# Mutating a nanobody against a DUF4296 protein

The target is a DUF4296 domain-containing protein from Cyclobacteriaceae, possibly just one domain of it.

Target sequence: MKYLSIAIACLFGTFSCAKNNEAEGILSEDTMVNILVDIHLTEGFVQSLSIPYDSTKVLYPILEKRIFEKHGVPDSVYIKSLEFYLRDAAKMEYLYERTIDSLSVKEKEAQQNQQP

Starting nanobody: QVQLVESGGGLVQAGGSLRLSCAASGATFGFEATTWFRQAPGKEREFVAAVDPTDDKITYLPSVKGRFTISRDNAKNTVYLQMSSLKPEDTAVYYCGGIRPTGSIPFGFYIYWGQGTQVTVSS

The predicted pose of the binder on its target:
Amino acid sequence: MKYLSIAIACLFGTFSCAKNNEAEGILSEDTMVNILVDIHLTEGFVQSLSIPYDSTKVLYPILEKRIFEKHGVPDSVYIKSLEFYLRDAAKMEYLYERTIDSLSVKEKEAQQNQQP
Amino acid sequence: QVQLVESGGGLVQAGGSLRLSCAASGATFGFEATTWFRQAPGKEREFVAAVDPTDDKITYLPSVKGRFTISRDNAKNTVYLQMSSLKPEDTAVYYCGGIRPTGSIPFGFYIYWGQGTQVTVSS
Repeated sequence: MKYLSIAIACLFGTFSCAKNNEAEGILSEDTMVNILVDIHLTEGFVQSLSIPYDSTKVLYPILEKRIFEKHGVPDSVYIKSLEFYLRDAAKMEYLYERTIDSLSVKEKEAQQNQQP
Repeated sequence: QVQLVESGGGLVQAGGSLRLSCAASGATFGFEATTWFRQAPGKEREFVAAVDPTDDKITYLPSVKGRFTISRDNAKNTVYLQMSSLKPEDTAVYYCGGIRPTGSIPFGFYIYWGQGTQVTVSS
């Protein structure tokens, strides 16, 4: 009897994943990927400035705030959501794979736009 | 074409003051961060101060905090750096930087640099 209940819960999990806003205030997987992409691109921008670590340490939070404002989310909600997804290594690996794939597409588009 | 023009640099004795200005030409400020950087000879360019145009939050490099004040005048598209209690180690070319989001990539940033203004602090 207990094993039947587990199987039913798994079926619902696969069909309603986008609607399950799991714990209150948890960002969707799509939103997490979009924010992670922006974070990685912003880190690359700061690196490209070739400034000392003490400078990056004070500059980066200013830009990170803009990322969260762009997505309409507080940093606390992002941190809570990241902690939520980190509890499931397979889920977090999937989110990271999606983030890498999205960064690869954006890098390719930027190179094409720079070609004469 | 956006250009940033710094002014107000010069030679000053230690303990003195200078006010730097950074004026945007060719467009209004719409920068994500309005920043000052400096570069001494043989050194990396370093962050000095920024003001966030959306909430006016100000951030300073720790070594200048309490001596430098950043401010902006939106009507004039100008950012100021008031420098006080100047030290010989403040000698550098001072650059303003306009950090903007990339328009076609909704998340990235790029920076416009001014040409710089020299500040020399004699001992």

The site is mostly helical. Target Phe45, Leu59, Ile62, Leu63 and Ile67 offer nonpolar surface beside charged Asp38, Lys65, Arg66, Glu69 and Lys70. The nanobody approaches with its three variable loops (CDRs), while its framework meets target Ile51, Pro52 and Ser55.

Numbering is sequential along each chain, not an antibody scheme, and mutations are always the binder's. All structures are computed, and each mutation's effect is inferred from the modelled interface, not measured.

## Trial 1: E32S, P106G, F109P

Problem: What do E32S, P106G and F109P do to the starting design?

Solution: Predicted binding is far weaker, with no reliable pose. In the starting design, CDR1's Glu32 forms a salt bridge with target Arg66, and CDR3's Phe109 packs against target Thr42, Phe45, Leu63 and Arg66. Proline removes that ring and restricts the backbone, while glycine loosens position 106.

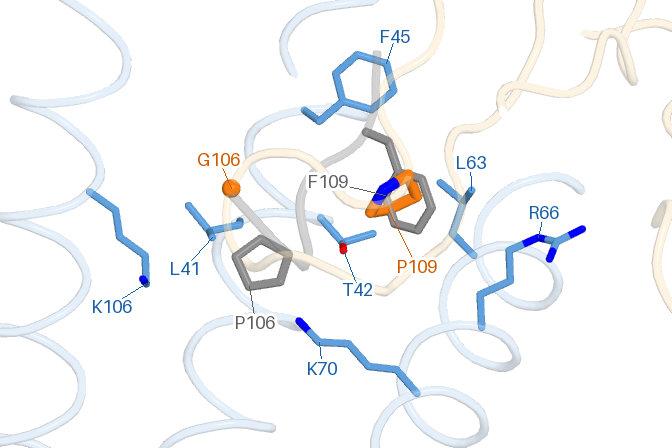
F109P and P106G near target Phe45, Leu63 and Lys106, with old side chains gray, new ones orange and target residues blue. Each close-up shows one of several predicted models, with close polar atoms joined by dashes; a bond that most other predictions lack is treated as absent in the text.

## Trial 2: F109M, Y110F

Problem: How does the starting design take F109M and Y110F?

Solution: It is predicted to bind much worse, and its placement is uncertain. Binder Tyr110 only grazes target Phe45, so suspicion falls on position 109, where flexible methionine may poorly replace a flat ring.

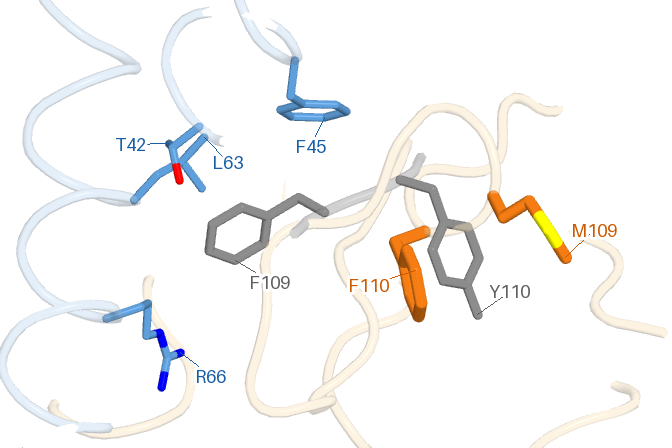
F109M and Y110F, overlaid on the earlier pose, near target Phe45 and Leu63.

## Trial 3: E32Q, F109I

Problem: What follows from E32Q with F109I?

Solution: The pair is predicted to be very harmful, leaving no dependable pose. Glutamine removes the charge facing target Arg66. Isoleucine stays nonpolar but is shorter than phenylalanine and branches near the backbone.

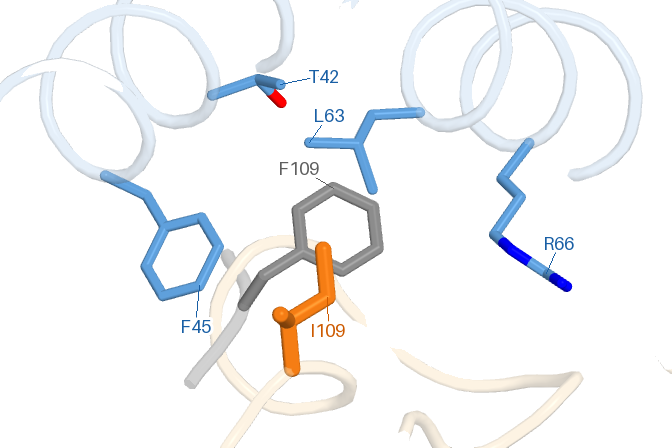
F109I near target Thr42, Phe45, Leu63 and Arg66.

## Trial 4: D52T, I99Y, I111L

Problem: How do D52T, I99Y and I111L fare?

Solution: Predicted binding is much weaker, without a trustworthy pose. Threonine cannot keep the salt bridges from CDR2's Asp52 to target Lys65 and Arg66. CDR3's Ile99 and Ile111 both rest on target Phe45, where a bulky tyrosine or reshaped leucine may fit badly.

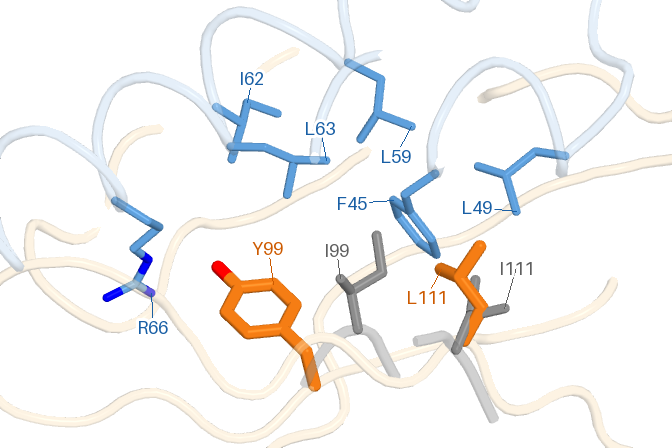
I111L and I99Y, overlaid on the earlier pose, near target Phe45, Leu59 and Leu63.

## Trial 5: E32A, F107L

Problem: What happens with E32A and F107L?

Solution: This variant is predicted to bind better and becomes the running best. Ala32 still touches target Arg66, so the salt bridge appears dispensable. In CDR3, Leu107 keeps phenylalanine's contacts with target Asp38 and Lys70, adds Arg66 and Ile67, and gains a backbone hydrogen bond to Asp38. Either mutation could be responsible.

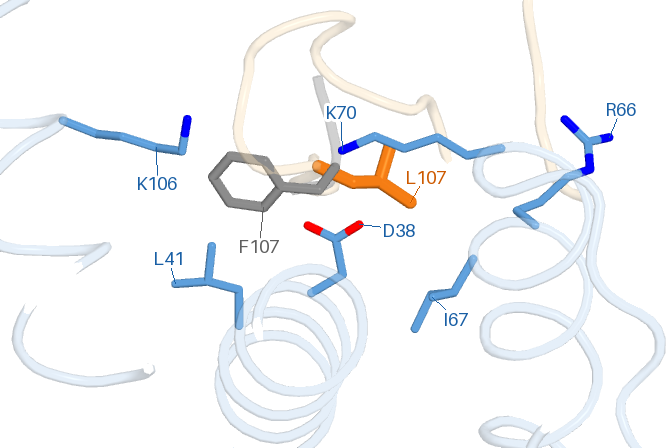
F107L near target Asp38, Arg66, Ile67 and Lys70.

## Trial 6: A33Y, T54I, F109L

Problem: How does the running best respond to A33Y, T54I and F109L?

Solution: Predicted binding is far weaker. The pose shifts, and none of the new side chains holds a steady target contact. Binder Ile99 also loses target Leu63, and binder Leu107 loses its hydrogen bond, so the disruption spreads beyond the mutations.

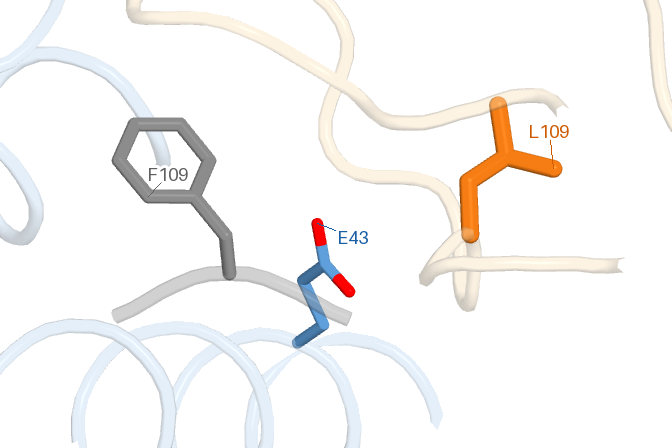
F109L near target Glu43, with the old binder overlaid on the new pose.

## Trial 7: F31L, A32S, F109L

Problem: What comes of F31L, A32S and F109L?

Solution: The design is predicted to bind much worse, with no convincing placement. In the running best, binder Phe31 brushes target Arg66, while Ala32 and Phe109 pack against it. Altering all three may unsettle that contact.

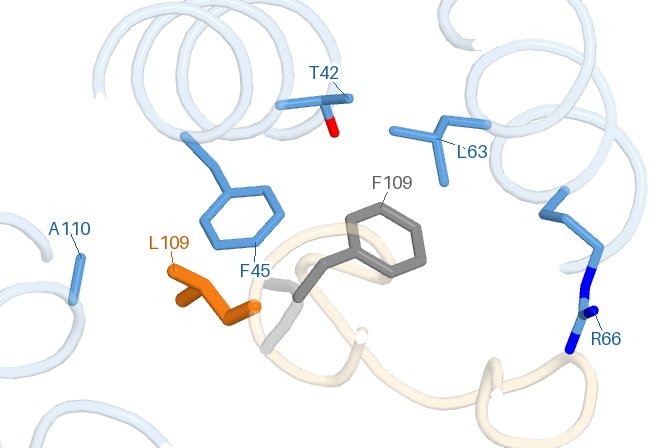
F109L near target Thr42, Phe45, Leu63 and Arg66.

## Trial 8: I99L, P106I, F109V

Problem: What is the effect of I99L, P106I and F109V?

Solution: They are predicted to be very harmful, and the pose is unresolved. Binder Ile99 and Phe109 share target Phe45 and Leu63, while binder Pro106 meets target Leu41 and Lys106. All the replacements are nonpolar, suggesting that shape and size matter too.

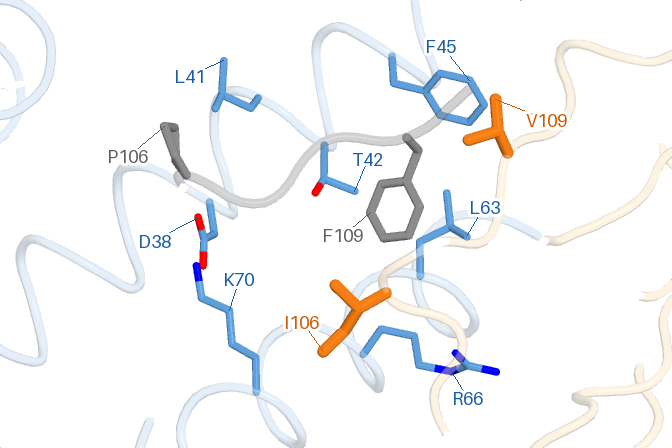
P106I and F109V, overlaid on the earlier pose, near target Leu41, Phe45 and Leu63.

## Trial 9: P106G, L107F, Y110E

Problem: Where do P106G, L107F and Y110E lead?

Solution: Predicted binding is stronger, and the running best takes all three. Gly106 gives up proline's packing and only brushes target Lys106. The restored Phe107 contacts target Asp38, Ile67 and Lys70 without the hydrogen bond, and Glu110 grazes target Phe45 as tyrosine did. These contacts do not explain the gain.

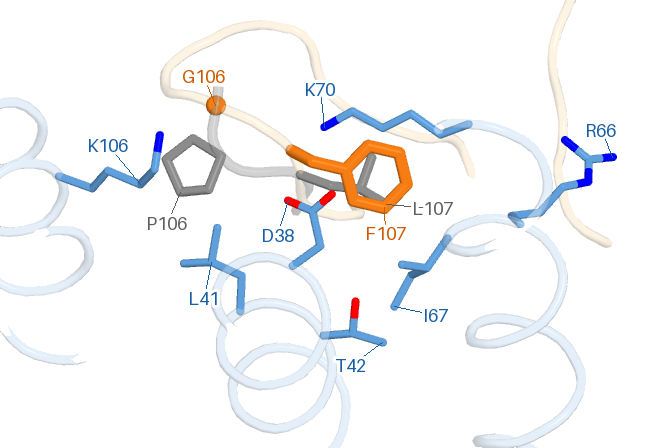
L107F and P106G near target Asp38, Ile67, Lys70 and Lys106.

## Trial 10: A32D, T54D, F109S

Problem: How do A32D, T54D and F109S compare with the running best?

Solution: Predicted binding is much weaker, and no pose is credible. The aspartates could in principle pair with target Lys65 or Arg66, but small, polar serine cannot cover target Phe45 and Leu63 as phenylalanine does.

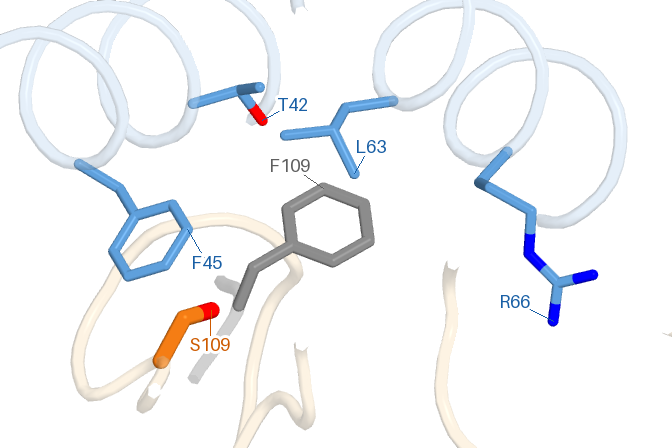
F109S near target Thr42, Phe45, Leu63 and Arg66.

## Trial 11: A32S, F109L

Problem: What do A32S and F109L do on this background?

Solution: The variant is predicted to bind worse. Ser32 keeps its contact with target Arg66. Leu109 holds target Thr42 and Phe45 but loses Leu63 and Arg66, suggesting insufficient reach. Binder Asp52 also ends up near the like-charged target Glu69.

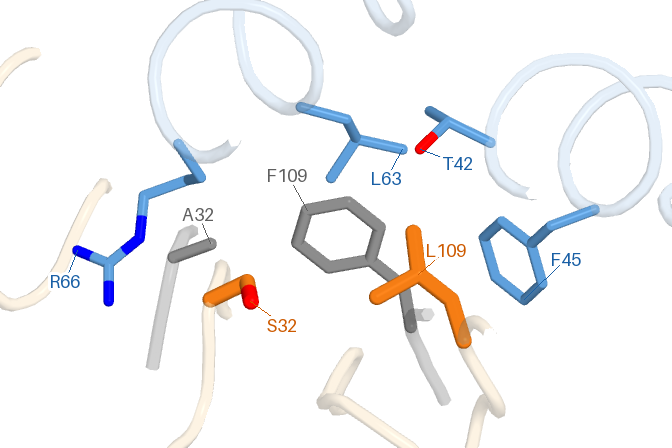
F109L and A32S near target Phe45, Leu63 and Arg66.

## Trial 12: A33F, T54R, P101V

Problem: What results from A33F, T54R and P101V?

Solution: The combination is predicted to be helpful and becomes the running best. Where Ala33 merely brushed target Ile62, CDR1's Phe33 packs against Ile62, Leu63 and Arg66. CDR2's Arg54 replaces a weakly contacting threonine, packs against target Arg66 despite their like charges, and forms a salt bridge with target Glu69. Val101, like proline, makes no steady contact.

The additions plausibly outweigh some lost contacts at binder positions 31, 32 and 47 and the approach of binder Lys57 to target Lys65, though no mutation is isolated.

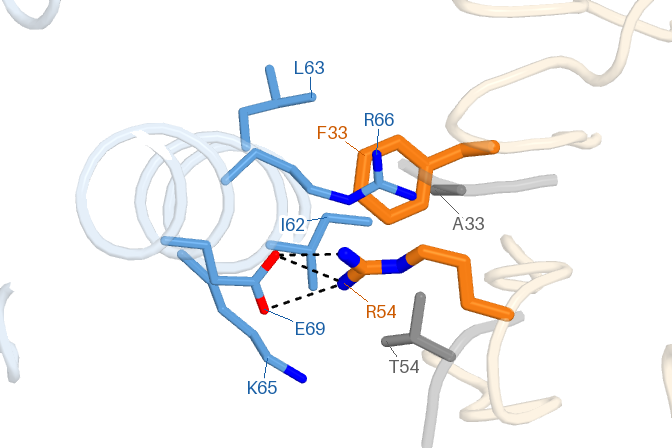
T54R and A33F near target Ile62, Leu63, Arg66 and Glu69.

## Trial 13: F33W, F109N

Problem: How do F33W and F109N perform?

Solution: Predicted binding is far weaker, with no reliable pose. Both original rings contact target Leu63 and Arg66. Tryptophan may crowd that surface, while asparagine brings a polar amide to a largely nonpolar patch.

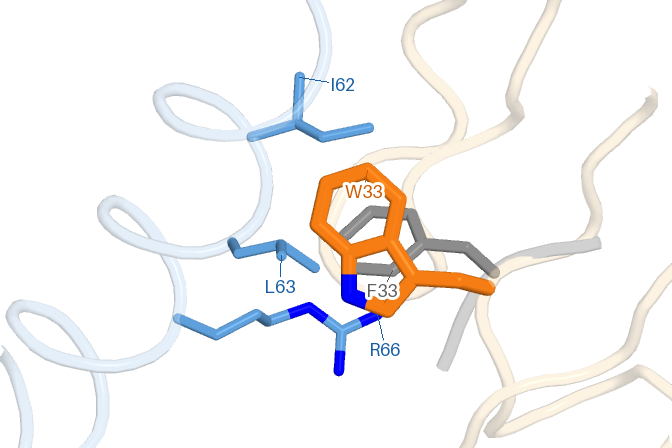
F33W, overlaid on the earlier pose, near target Ile62, Leu63 and Arg66.

## Trial 14: F31L, I105G, F109L

Problem: What changes with F31L, I105G and F109L?

Solution: This design is predicted to bind worse. Gly105 loses isoleucine's packing on target Ala110 and its backbone hydrogen bond to target Lys106. Leu109 retains target Thr42, Phe45 and Leu63 but misses Arg66. Either loss could matter, whereas position 31 has no steady contact before or after.

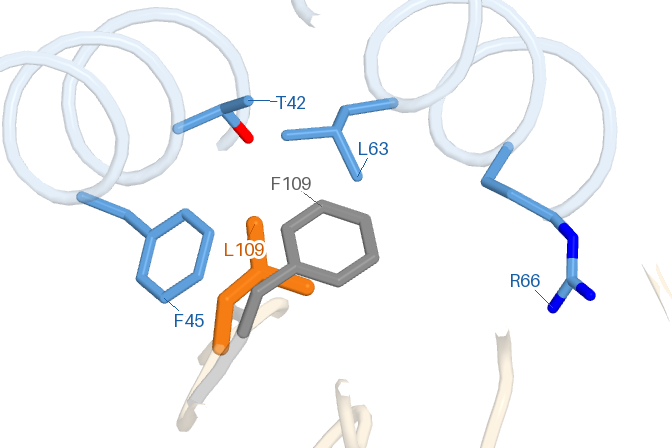
F109L near target Thr42, Phe45, Leu63 and Arg66.

## Trial 15: F33Y, I99T, F109Y

Problem: What about F33Y, I99T and F109Y?

Solution: Together they are predicted to be very harmful, leaving the pose uncertain. Each introduces a hydroxyl at a position that contacts target Leu63. Burying such groups without hydrogen-bond partners is costly, which may explain the result.

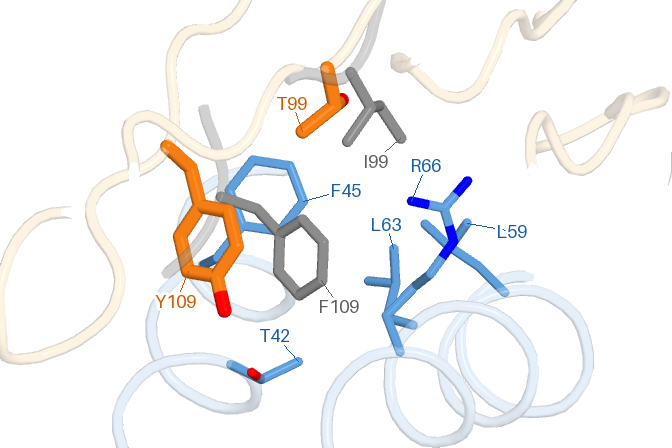
F109Y and I99T, overlaid on the earlier pose, near target Phe45, Leu59 and Leu63.

## Trial 16: F31L, I58L

Problem: How do F31L and I58L affect the running best?

Solution: They are predicted to be harmless, with about the same outcome, and are not carried forward. Neither binder position steadily touches the target before or after, consistent with the lack of change.

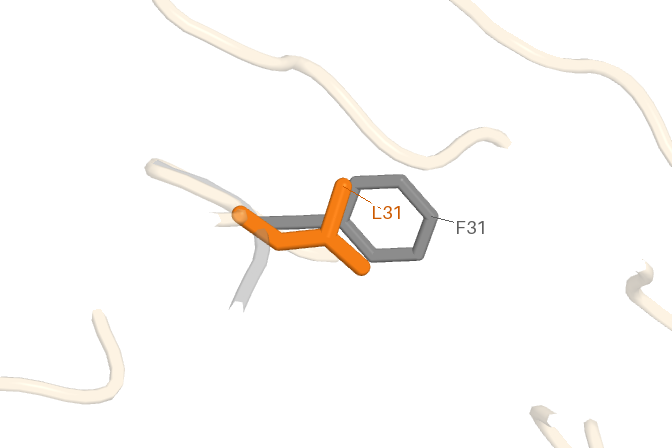
F31L, with no target residue close enough to draw.

## The overall best design

The design from trial 12 is predicted to bind far better than the start, with a confidently modelled interface. It carries E32A, A33F, T54R, P101V, P106G and Y110E.

Final sequence: QVQLVESGGGLVQAGGSLRLSCAASGATFGFAFTTWFRQAPGKEREFVAAVDPRDDKITYLPSVKGRFTISRDNAKNTVYLQMSSLKPEDTAVYYCGGIRVTGSIGFGFEIYWGQGTQVTVSS

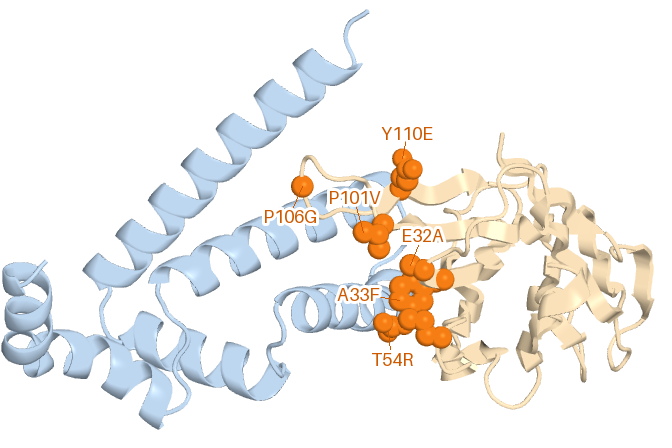
The final complex, with the target pale blue, the binder pale orange and side chains that differ from the start as orange spheres.

## What the predictions favor

The predictions favor well-fitted nonpolar cover over target Phe45, Ile62 and Leu63, supplied by binder Phe33, Ile99, Phe109 and Ile111. Phe109 appears central: every variant replacing it is predicted to bind worse, although each also carries other mutations. Position 107 accepts phenylalanine or leucine, and binder Ile105 extends the interface to target Lys106 and Ala110. Framework Phe37 and Phe47 hold the region from target Ile51 to Leu59.

At the charged edge, the favored arrangement pairs binder Asp52 with target Arg66 and binder Arg54 with target Glu69. Alanine suffices at binder position 32.

The predictions argue against shrinking or reshaping Phe109, and against adding polar groups or oversized rings at binder positions 33, 99 and 109.